User: The target is a transglycosylase SLT domain-containing protein from Candidatus Wolfebacteria, and the binder is a 69-residue minibinder.

Target: MKHYNKKALVALIGMIMTTLLSNTMTAIAQYEIPKPGGSVQLRPLTAQEDAKVYLIQQVGVKEYKQWNRVISAESEWKQEAINRKTGDYCLAQINEESWDAVAQRLDLDYKNDYKDCLELAIIIQEEIGWSAWNSSKHRWGR

Starting design: MTIEELIELIKKLASEGNVEGVRKAGKELIKKLKEEGKDEKADDYAEVVEESDSLKLILAVVYAIEDEQ

The two are predicted to dock like this:
Amino acid sequence: MKHYNKKALVALIGMIMTTLLSNTMTAIAQYEIPKPGGSVQLRPLTAQEDAKVYLIQQVGVKEYKQWNRVISAESEWKQEAINRKTGDYCLAQINEESWDAVAQRLDLDYKNDYKDCLELAIIIQEEIGWSAWNSSKHRWGR
Amino acid sequence: MTIEELIELIKKLASEGNVEGVRKAGKELIKKLKEEGKDEKADDYAEVVEESDSLKLILAVVYAIEDEQ
């Protein structure tokens, strides 16, 4: 049987990569070095570009397209986005009152780490679907 | 060129930092995917990469398409 859950596999790879990144950062940092003659512009990856790449890796391109609409509507891809009136934080504008206990249980620092914000958002979507973002549906639901 | 050959070409051009080459090969990939009836994958690729100059984002999309071949 060659079928496996891509989400579970990617989550496992993410945990492994986090541990390995602590030990292999020098080698991995080379991804951003401009190449002679070919890339006058390996532009510094914006935080937005890093988050989009990560999300595609976690959920695939098809699901990413929906996430792109939602996250654009919620935060404009700004990890630092905060709506203090509602208590919504990070890329996906995760509601603290609703989800902080889950985040703490899963050790996800969603307010400060964009990968944890996205991982928590994916978990929320799996649990209750896109209804978690109904307040902005008029912007992303098309 | 086959879809697989175009994917490998895009990877090579991206490793060389050749943004123009990647975009040209990407347009050929879109065309080839549509010719083979894989319109959804062609649309997925186009929607994500047409607004980006990020070779890393384009590669992430290409890798996702490759996994489905």
């Amino acid at each position: 049987m060659k079928h496996y859950n891509k989400k579970a596999l990617v989550a496992l790879i993410g945990m492994i990569m986090t541990t390995l990144l602590s030990n292999t950062m020098t080698a991995i940092a080379q991804y951003e070095i401009p190449k002679p003659g070919g890339s006058v512009q390996l532009r510094p990856l914006t935080a937005q570009e890093d988050a989009k790449v990560y999300l595609i890796q976690q959920v695939g391109v098809k699901e990413y397209k929906q996430w792109n609409r939602v996250i654009s509507a919620e935060s404009e891809w700004k990890q630092e986005a905060i709506n203090r009136k509602t208590g919504d934080y990070c890329l996906a504008q995760i509601n603290e009152e609703s989800w902080d206990a889950v985040a703490q249980r899963l050790d996800l620092d969603y307010k400060n780490d964009y990968k944890d914000c996205l991982e928590l958002a994916i978990i929320i979507q799996e649990e209750i679907g896109w209804s978690a973002w109904n307040s902005s549906k008029h912007r992303w639901g098309r | 060129m086959t879809i697989e050959e175009l994917i490998e070409l895009i990877k090579k051009l991206a490793s060389e930092g050749n943004v123009e080459g990647v975009r040209k090969a990407g347009k050929e990939l879109i065309k080839k995917l549509k010719e083979e009836g894989k319109d959804e994958k062609a649309d997925d690729y186009a929607e994500v990469v047409e607004e980006s100059d990020s070779l890393k984002l384009i590669l992430a999309v290409v890798y996702a398409i490759e996994d489905e071949q």

How does this design sit on the target?

Reply: It has no reliable placement, so no contacts can be assigned to it. All structures and binding changes here are computed predictions, not lab measurements.

User: What does L57V do, in the binder's fourth helix?

Reply: Computed binding goes up, and this mutant becomes the current lead. The binder now takes a definite position, with its Val57 against target Lys52. Valine is hydrophobic like leucine but shorter, which may let the helix settle closer to the hydrocarbon stem of that lysine.

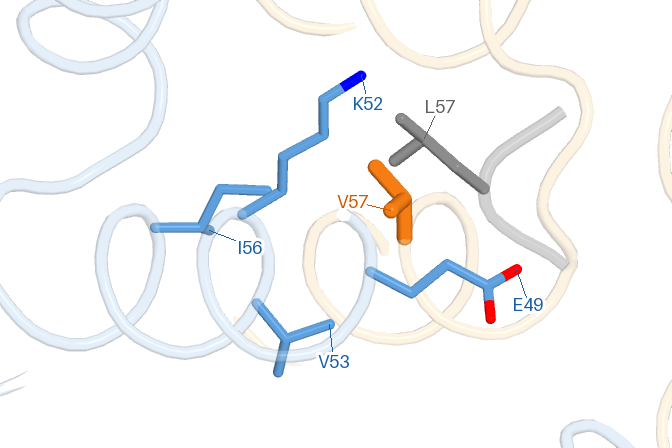
L57V, with the old side chain in gray, the new one in orange, and target Glu49, Lys52, Val53 and Ile56 in blue. In every panel, a dashed line is a polar contact in that particular model; some don't hold up in repeat predictions, and the text doesn't count them.

User: What about E47R+V48I, in the third helix?

Reply: Computed binding goes down sharply, so the current lead stays. In the lead, binder Glu47 forms a salt bridge with target Lys65, and binder Val48 rests on target Tyr64. The mutant cannot be placed reliably. Arginine probably turns attraction into repulsion, and isoleucine may crowd the tyrosine, but their effects cannot be separated.

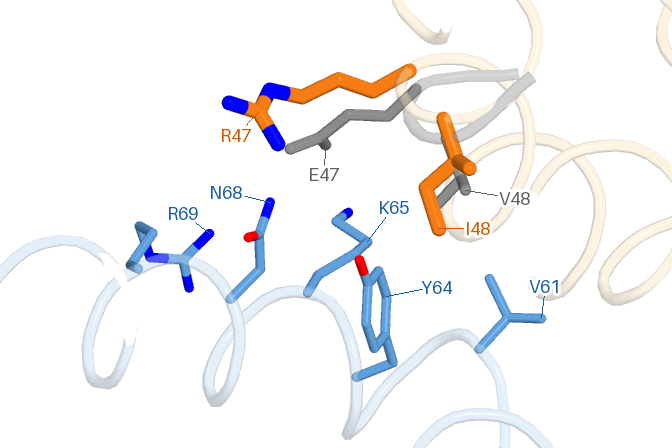
E47R+V48I laid onto the earlier pose, with target Tyr64, Lys65, Asn68 and Arg69.

User: And E16Q+E47D?

Reply: This pair sends computed binding up and is carried forward. The binder shifts, with its Asp47 keeping the salt bridge to target Lys65 on a shorter side chain. In the first helix, Gln16 grazes target Lys35, where the glutamate has no lasting contact. Keeping a negative charge near Lys65 seems suitable, though either replacement could supply the gain.

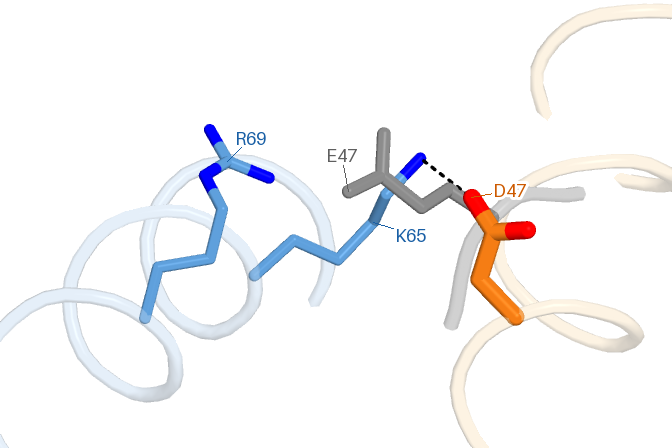
E47D with target Lys65 and Arg69.

User: How does E51K+L55R fare?

Reply: Computed binding goes down, and neither replacement is kept. Binder Glu51, in the third helix, lightly touches target Asn68, while binder Leu55, in the fourth, brushes target Tyr31. The mutant sits differently, with its Lys51 lacking a regular partner and its Arg55 near target Arg43. Repulsion between the two arginines may contribute.

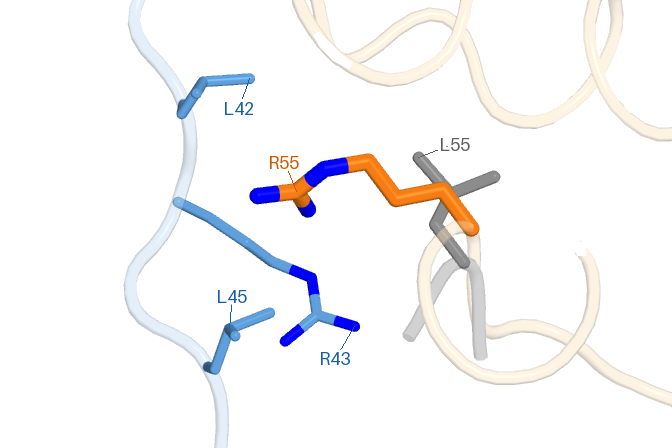
L55R with target Leu42, Arg43 and Leu45, the old binder laid onto the new pose.

User: What happens with Y63F, in the fourth helix?

Reply: It takes computed binding down, so the tyrosine stays. Binder Tyr63 lies against target Tyr31, whereas Phe63 finds no consistent contact and the binder shifts. Only a hydroxyl is removed, which suggests that this polar group helps position the ring in the current lead.

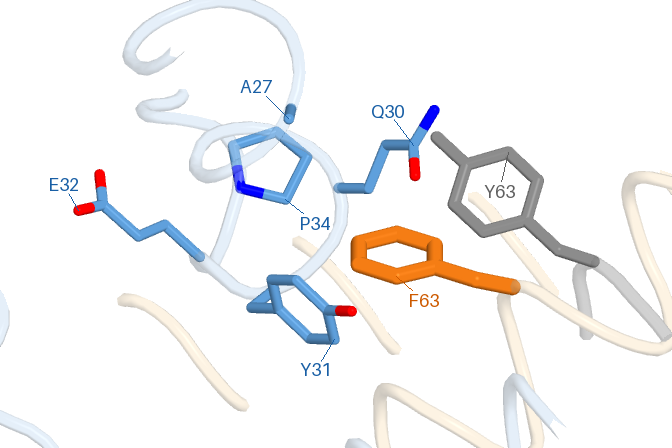
Y63F with target Gln30, Tyr31, Glu32 and Pro34.

User: And S15Y+K56V?

Reply: Computed binding is about level, and the current lead stands. Binder Lys56, in the fourth helix, contacts target Leu45 and Val53 and forms a salt bridge with target Asp50. In the shifted mutant, Val56 meets target Leu42 and Leu45 without that bridge. Tyr15, in the first helix, reaches target Val40, where serine has no regular partner. Gains and losses may cancel.

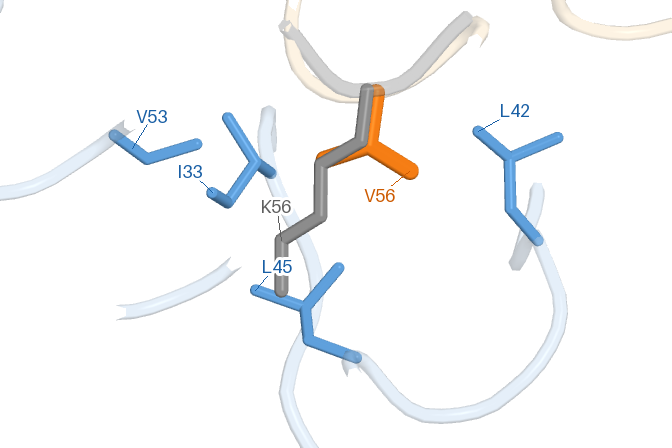
K56V with target Ile33, Leu42, Leu45 and Val53, the old binder laid onto the new pose.

User: What does D44M do, in the third helix?

Reply: Computed binding goes down steeply, and the aspartate is retained. Binder Asp44 sits against target Val61 and forms a salt bridge with target Lys65. With uncharged methionine there, the binder has no dependable position. Losing the charge is a likely cause, although the longer side chain may also fit poorly.

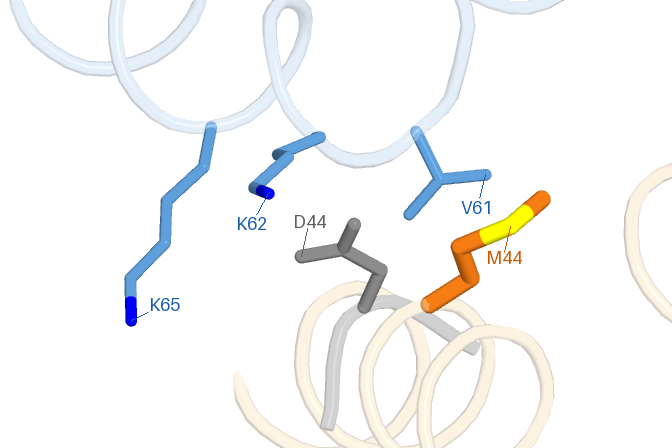
D44M with target Val61, Lys62 and Lys65.

User: What about K56A?

Reply: Computed binding goes up, making this mutant the current lead. The lysine's salt bridge to target Asp50 disappears, and binder Ala56 only skims target Tyr31, Leu45 and Val53. Those lighter contacts do not explain the gain. Since the binder shifts, a small side chain may allow an overall fit that is worth more than the bridge.

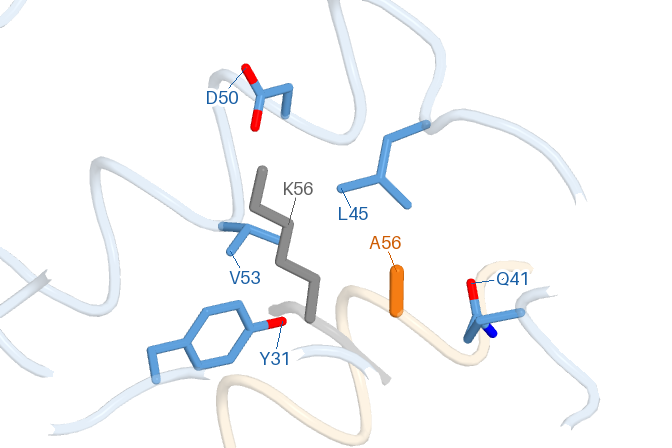
K56A with target Tyr31, Leu45, Asp50 and Val53.

User: How about D44Q+V57I?

Reply: With this pair computed binding goes down, so it is set aside. Binder Asp44 contacts target Val61, Lys62 and Lys65, but neutral Gln44 keeps only Lys62 and loses the salt bridge to Lys65. The binder moves, and its Glu40 also leaves target Lys62. Binder Ile57 meets target Lys52 as valine does, so position 44 is the likelier cause, though it is not isolated.

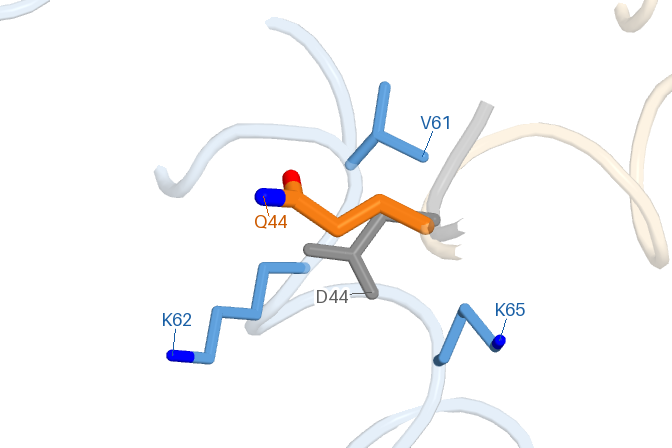
D44Q with target Val61, Lys62 and Lys65.

User: And L55W+L59I, both in the fourth helix?

Reply: Computed binding goes down a long way, and the current lead is unchanged. Neither leucine has a stable target contact in the lead. Binder Trp55 gains contacts with target Ile33 and Leu42, binder Ile59 gains none, and the pose shifts. The contacts alone do not account for the drop; perhaps the large ring draws the binder out of a better arrangement.

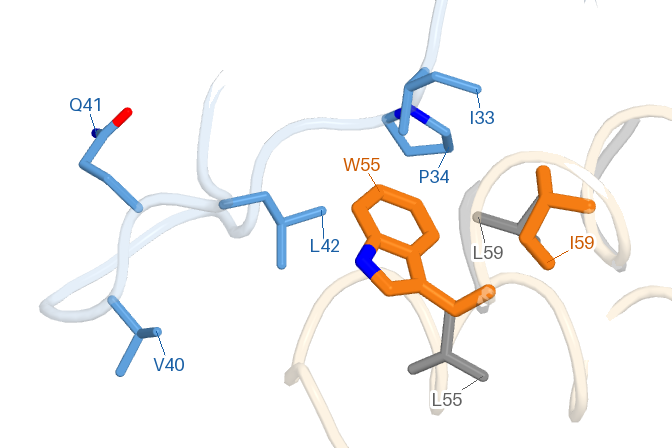
L55W+L59I with target Ile33, Pro34, Val40 and Leu42.

User: What does A56S do?

Reply: Serine brings computed binding down, so alanine stays. Binder Ser56 keeps light contact with target Leu45 and Val53 but loses the touch on target Tyr31 as the binder shifts. Small size is apparently not enough: a hydroxyl may be poorly suited to these hydrophobic neighbors.

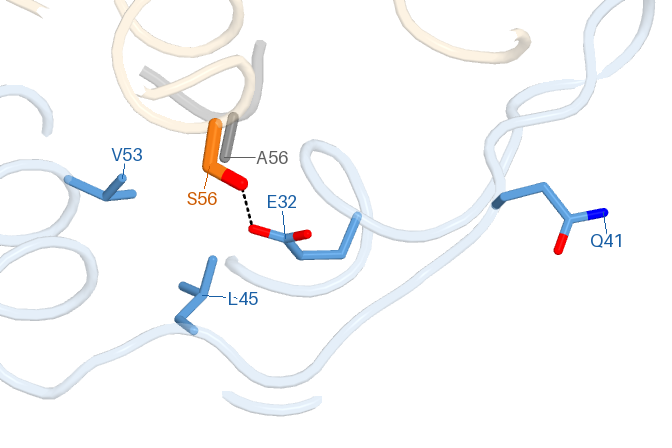
A56S with target Glu32, Gln41, Leu45 and Val53.

User: What about D43K+A64Q?

Reply: Computed binding goes up, and both replacements join the current lead. In the fourth helix, Ala64 hardly reaches target Ile56 and Val61, while the longer Gln64 lies against both. In the third, Lys43 gives up the aspartate's faint contact with target Lys65.

The binder shifts, bringing its Tyr45 onto target Val61 and its Val48 onto target Val61 and Lys65. Binder Glu40 loses its salt bridge with target Lys62, and binder Asp44 leaves target Val61. Fuller packing around that valine may outweigh these losses, but neither replacement can take sole credit.

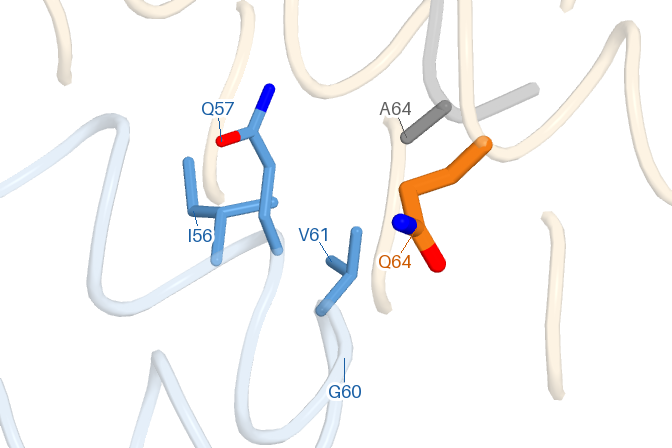
A64Q with target Ile56, Gln57, Gly60 and Val61.

User: And V19K+G26A, in the second helix?

Reply: The pair moves computed binding up and is kept. Neither position has a lasting target contact before or after, so the contacts offer no explanation. Alanine and lysine generally favor helices more than glycine and valine do, and might steady the binder's own fold.

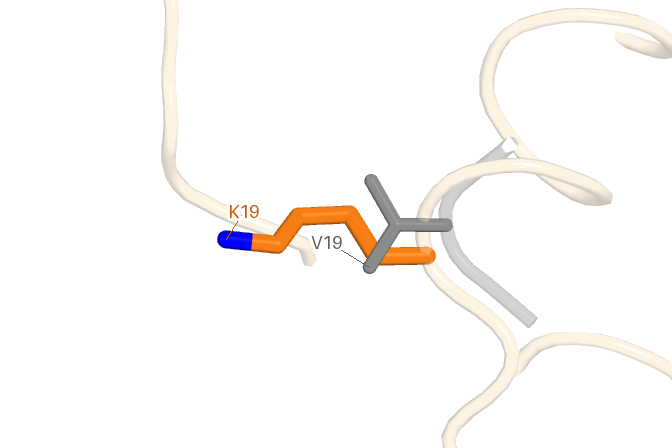
V19K, with no target residue close enough to draw.

User: How does A60L fare, in the fourth helix?

Reply: Computed binding goes down heavily, and alanine remains. Binder Leu60 touches target Ile56 and Val53, just as Ala60 does. However, while binder Val57 gains contact with target Ile56, binder Gln64 loses both target Ile56 and Val61. The extra bulk probably acts as a wedge, lifting the next turn of the helix away.

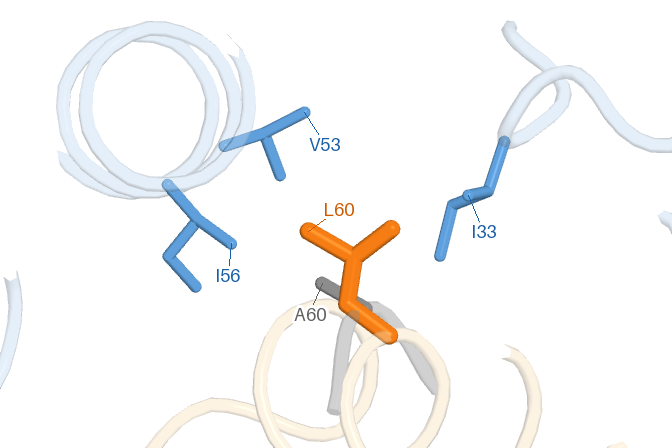
A60L with target Ile33, Val53 and Ile56.

User: What happens with S52T+Y63K?

Reply: Computed binding is essentially unchanged, and the pair is not adopted. Binder position 52, in a loop, has no regular target partner with either side chain. Binder Tyr63 now only brushes target Val40, so losing that touch with lysine may cost little. Binder Val61 and Gln64 also lose contact with the target's Val61, without an evident net penalty.

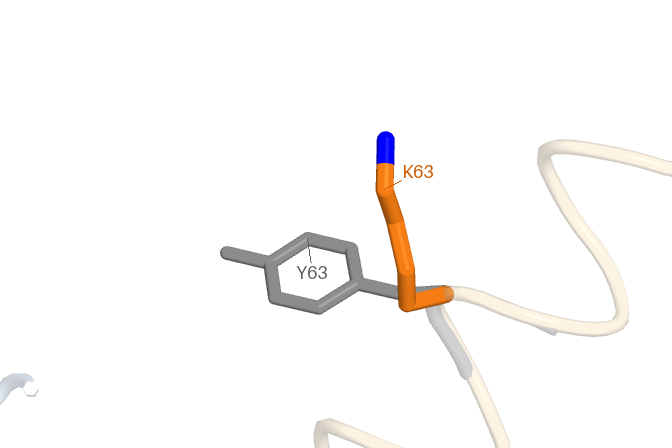
Y63K, the old binder laid onto the new pose, with no target residue close enough to draw.

User: What about V48Y?

Reply: It drives computed binding far down, so valine stays. Binder Val48 nestles among target Val61, Tyr64 and Lys65, and the tyrosine mutant has no reliable placement. This site probably suits a compact hydrophobic group and lacks room for an aromatic ring.

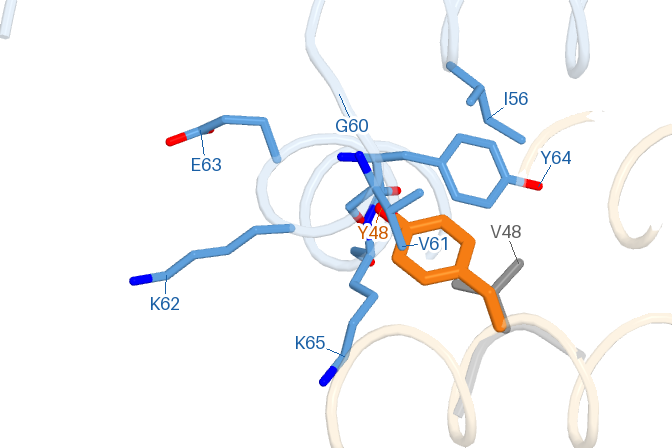
V48Y laid onto the earlier pose, with target Ile56, Val61, Tyr64 and Lys65.

User: And Y45F+V57S?

Reply: Computed binding goes down greatly, and both are dropped. In the current lead, binder Tyr45 rests on target Val61 and binder Val57 on target Lys52; the mutant's position is uncertain. Serine offers less hydrophobic surface to the lysine's stem, and phenylalanine lacks tyrosine's hydroxyl. Either loss, or both, could matter.

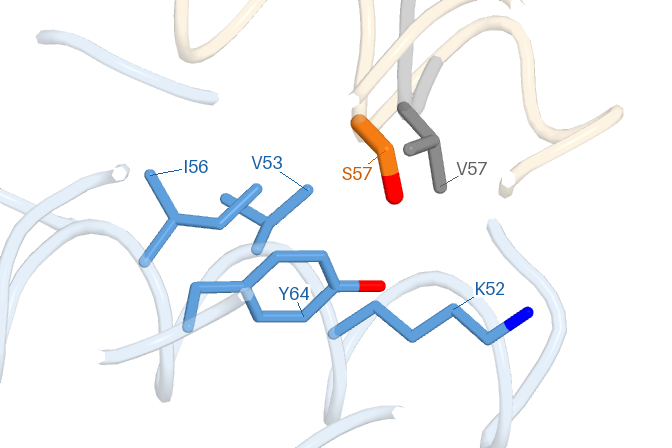
V57S with target Lys52, Val53, Ile56 and Tyr64.

User: What does K41A do, in the third helix?

Reply: Computed binding holds roughly steady, and the current lead keeps its lysine. Neither Lys41 nor Ala41 makes a persistent contact with the target, consistent with a position that contributes little to the interface.

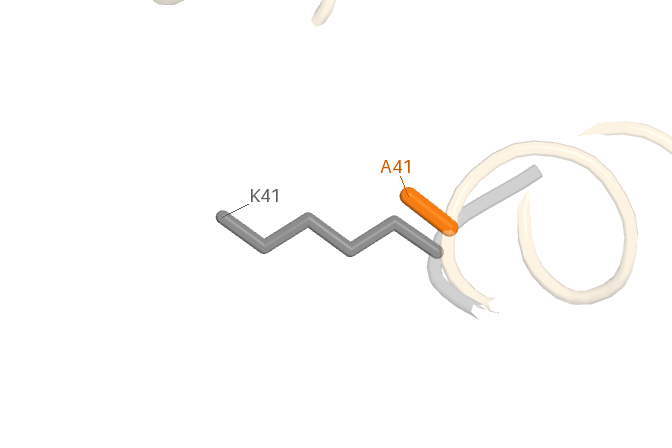
K41A, with no target residue close enough to draw.

User: Which design comes out best overall?

Reply: The one carrying E16Q+V19K+G26A+D43K+E47D+K56A+L57V+A64Q. Its computed binding is far above that of the starting design, and its interface is predicted with confidence.

Final design: MTIEELIELIKKLASQGNKEGVRKAAKELIKKLKEEGKDEKAKDYADVVEESDSLAVILAVVYQIEDEQ

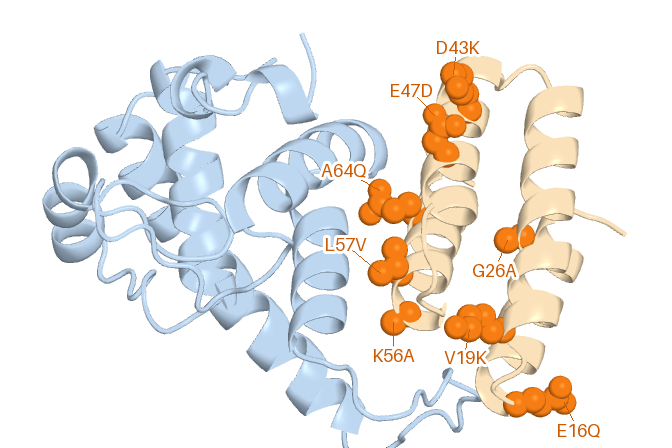
The final complex, with the target in pale blue, the binder in pale orange, and side chains that differ from the start as orange spheres.

User: What does this target want from a binder?

Reply: The predictions favor an interface carried mainly by the binder's third and fourth helices. On the third, they favor acidic side chains at 44 and 47, both forming salt bridges with target Lys65; the evidence is most direct for Asp44. Beside them, compact Val48 fits among target Val61, Tyr64 and Lys65, and binder Tyr45 adds contact with that valine.

On the fourth helix, they favor small nonpolar side chains: Ala56 against target Leu45, Val57 against target Lys52, and Ala60 against target Val53 and Ile56. Farther along there is room for the longer Gln64, which reaches target Ile56 and joins binder Val61 on the target's Val61. Around this core, binder Leu59 meets target Val40 and Leu42, binder Lys11 meets target Val40, and the binder's loop residue Ser54 hydrogen-bonds to target Glu49, though no mutant isolates these contributions.

The predictions argue against removing the negative charge at binder position 44, putting bulky groups at 48 or 60, or swapping alanine for serine at 56. Paired replacements also cast doubt on positive charges facing target Lys65 or Arg43, and on tryptophan at binder position 55. Overall, they favor a close fit of compact side chains next to a well-placed acidic pair.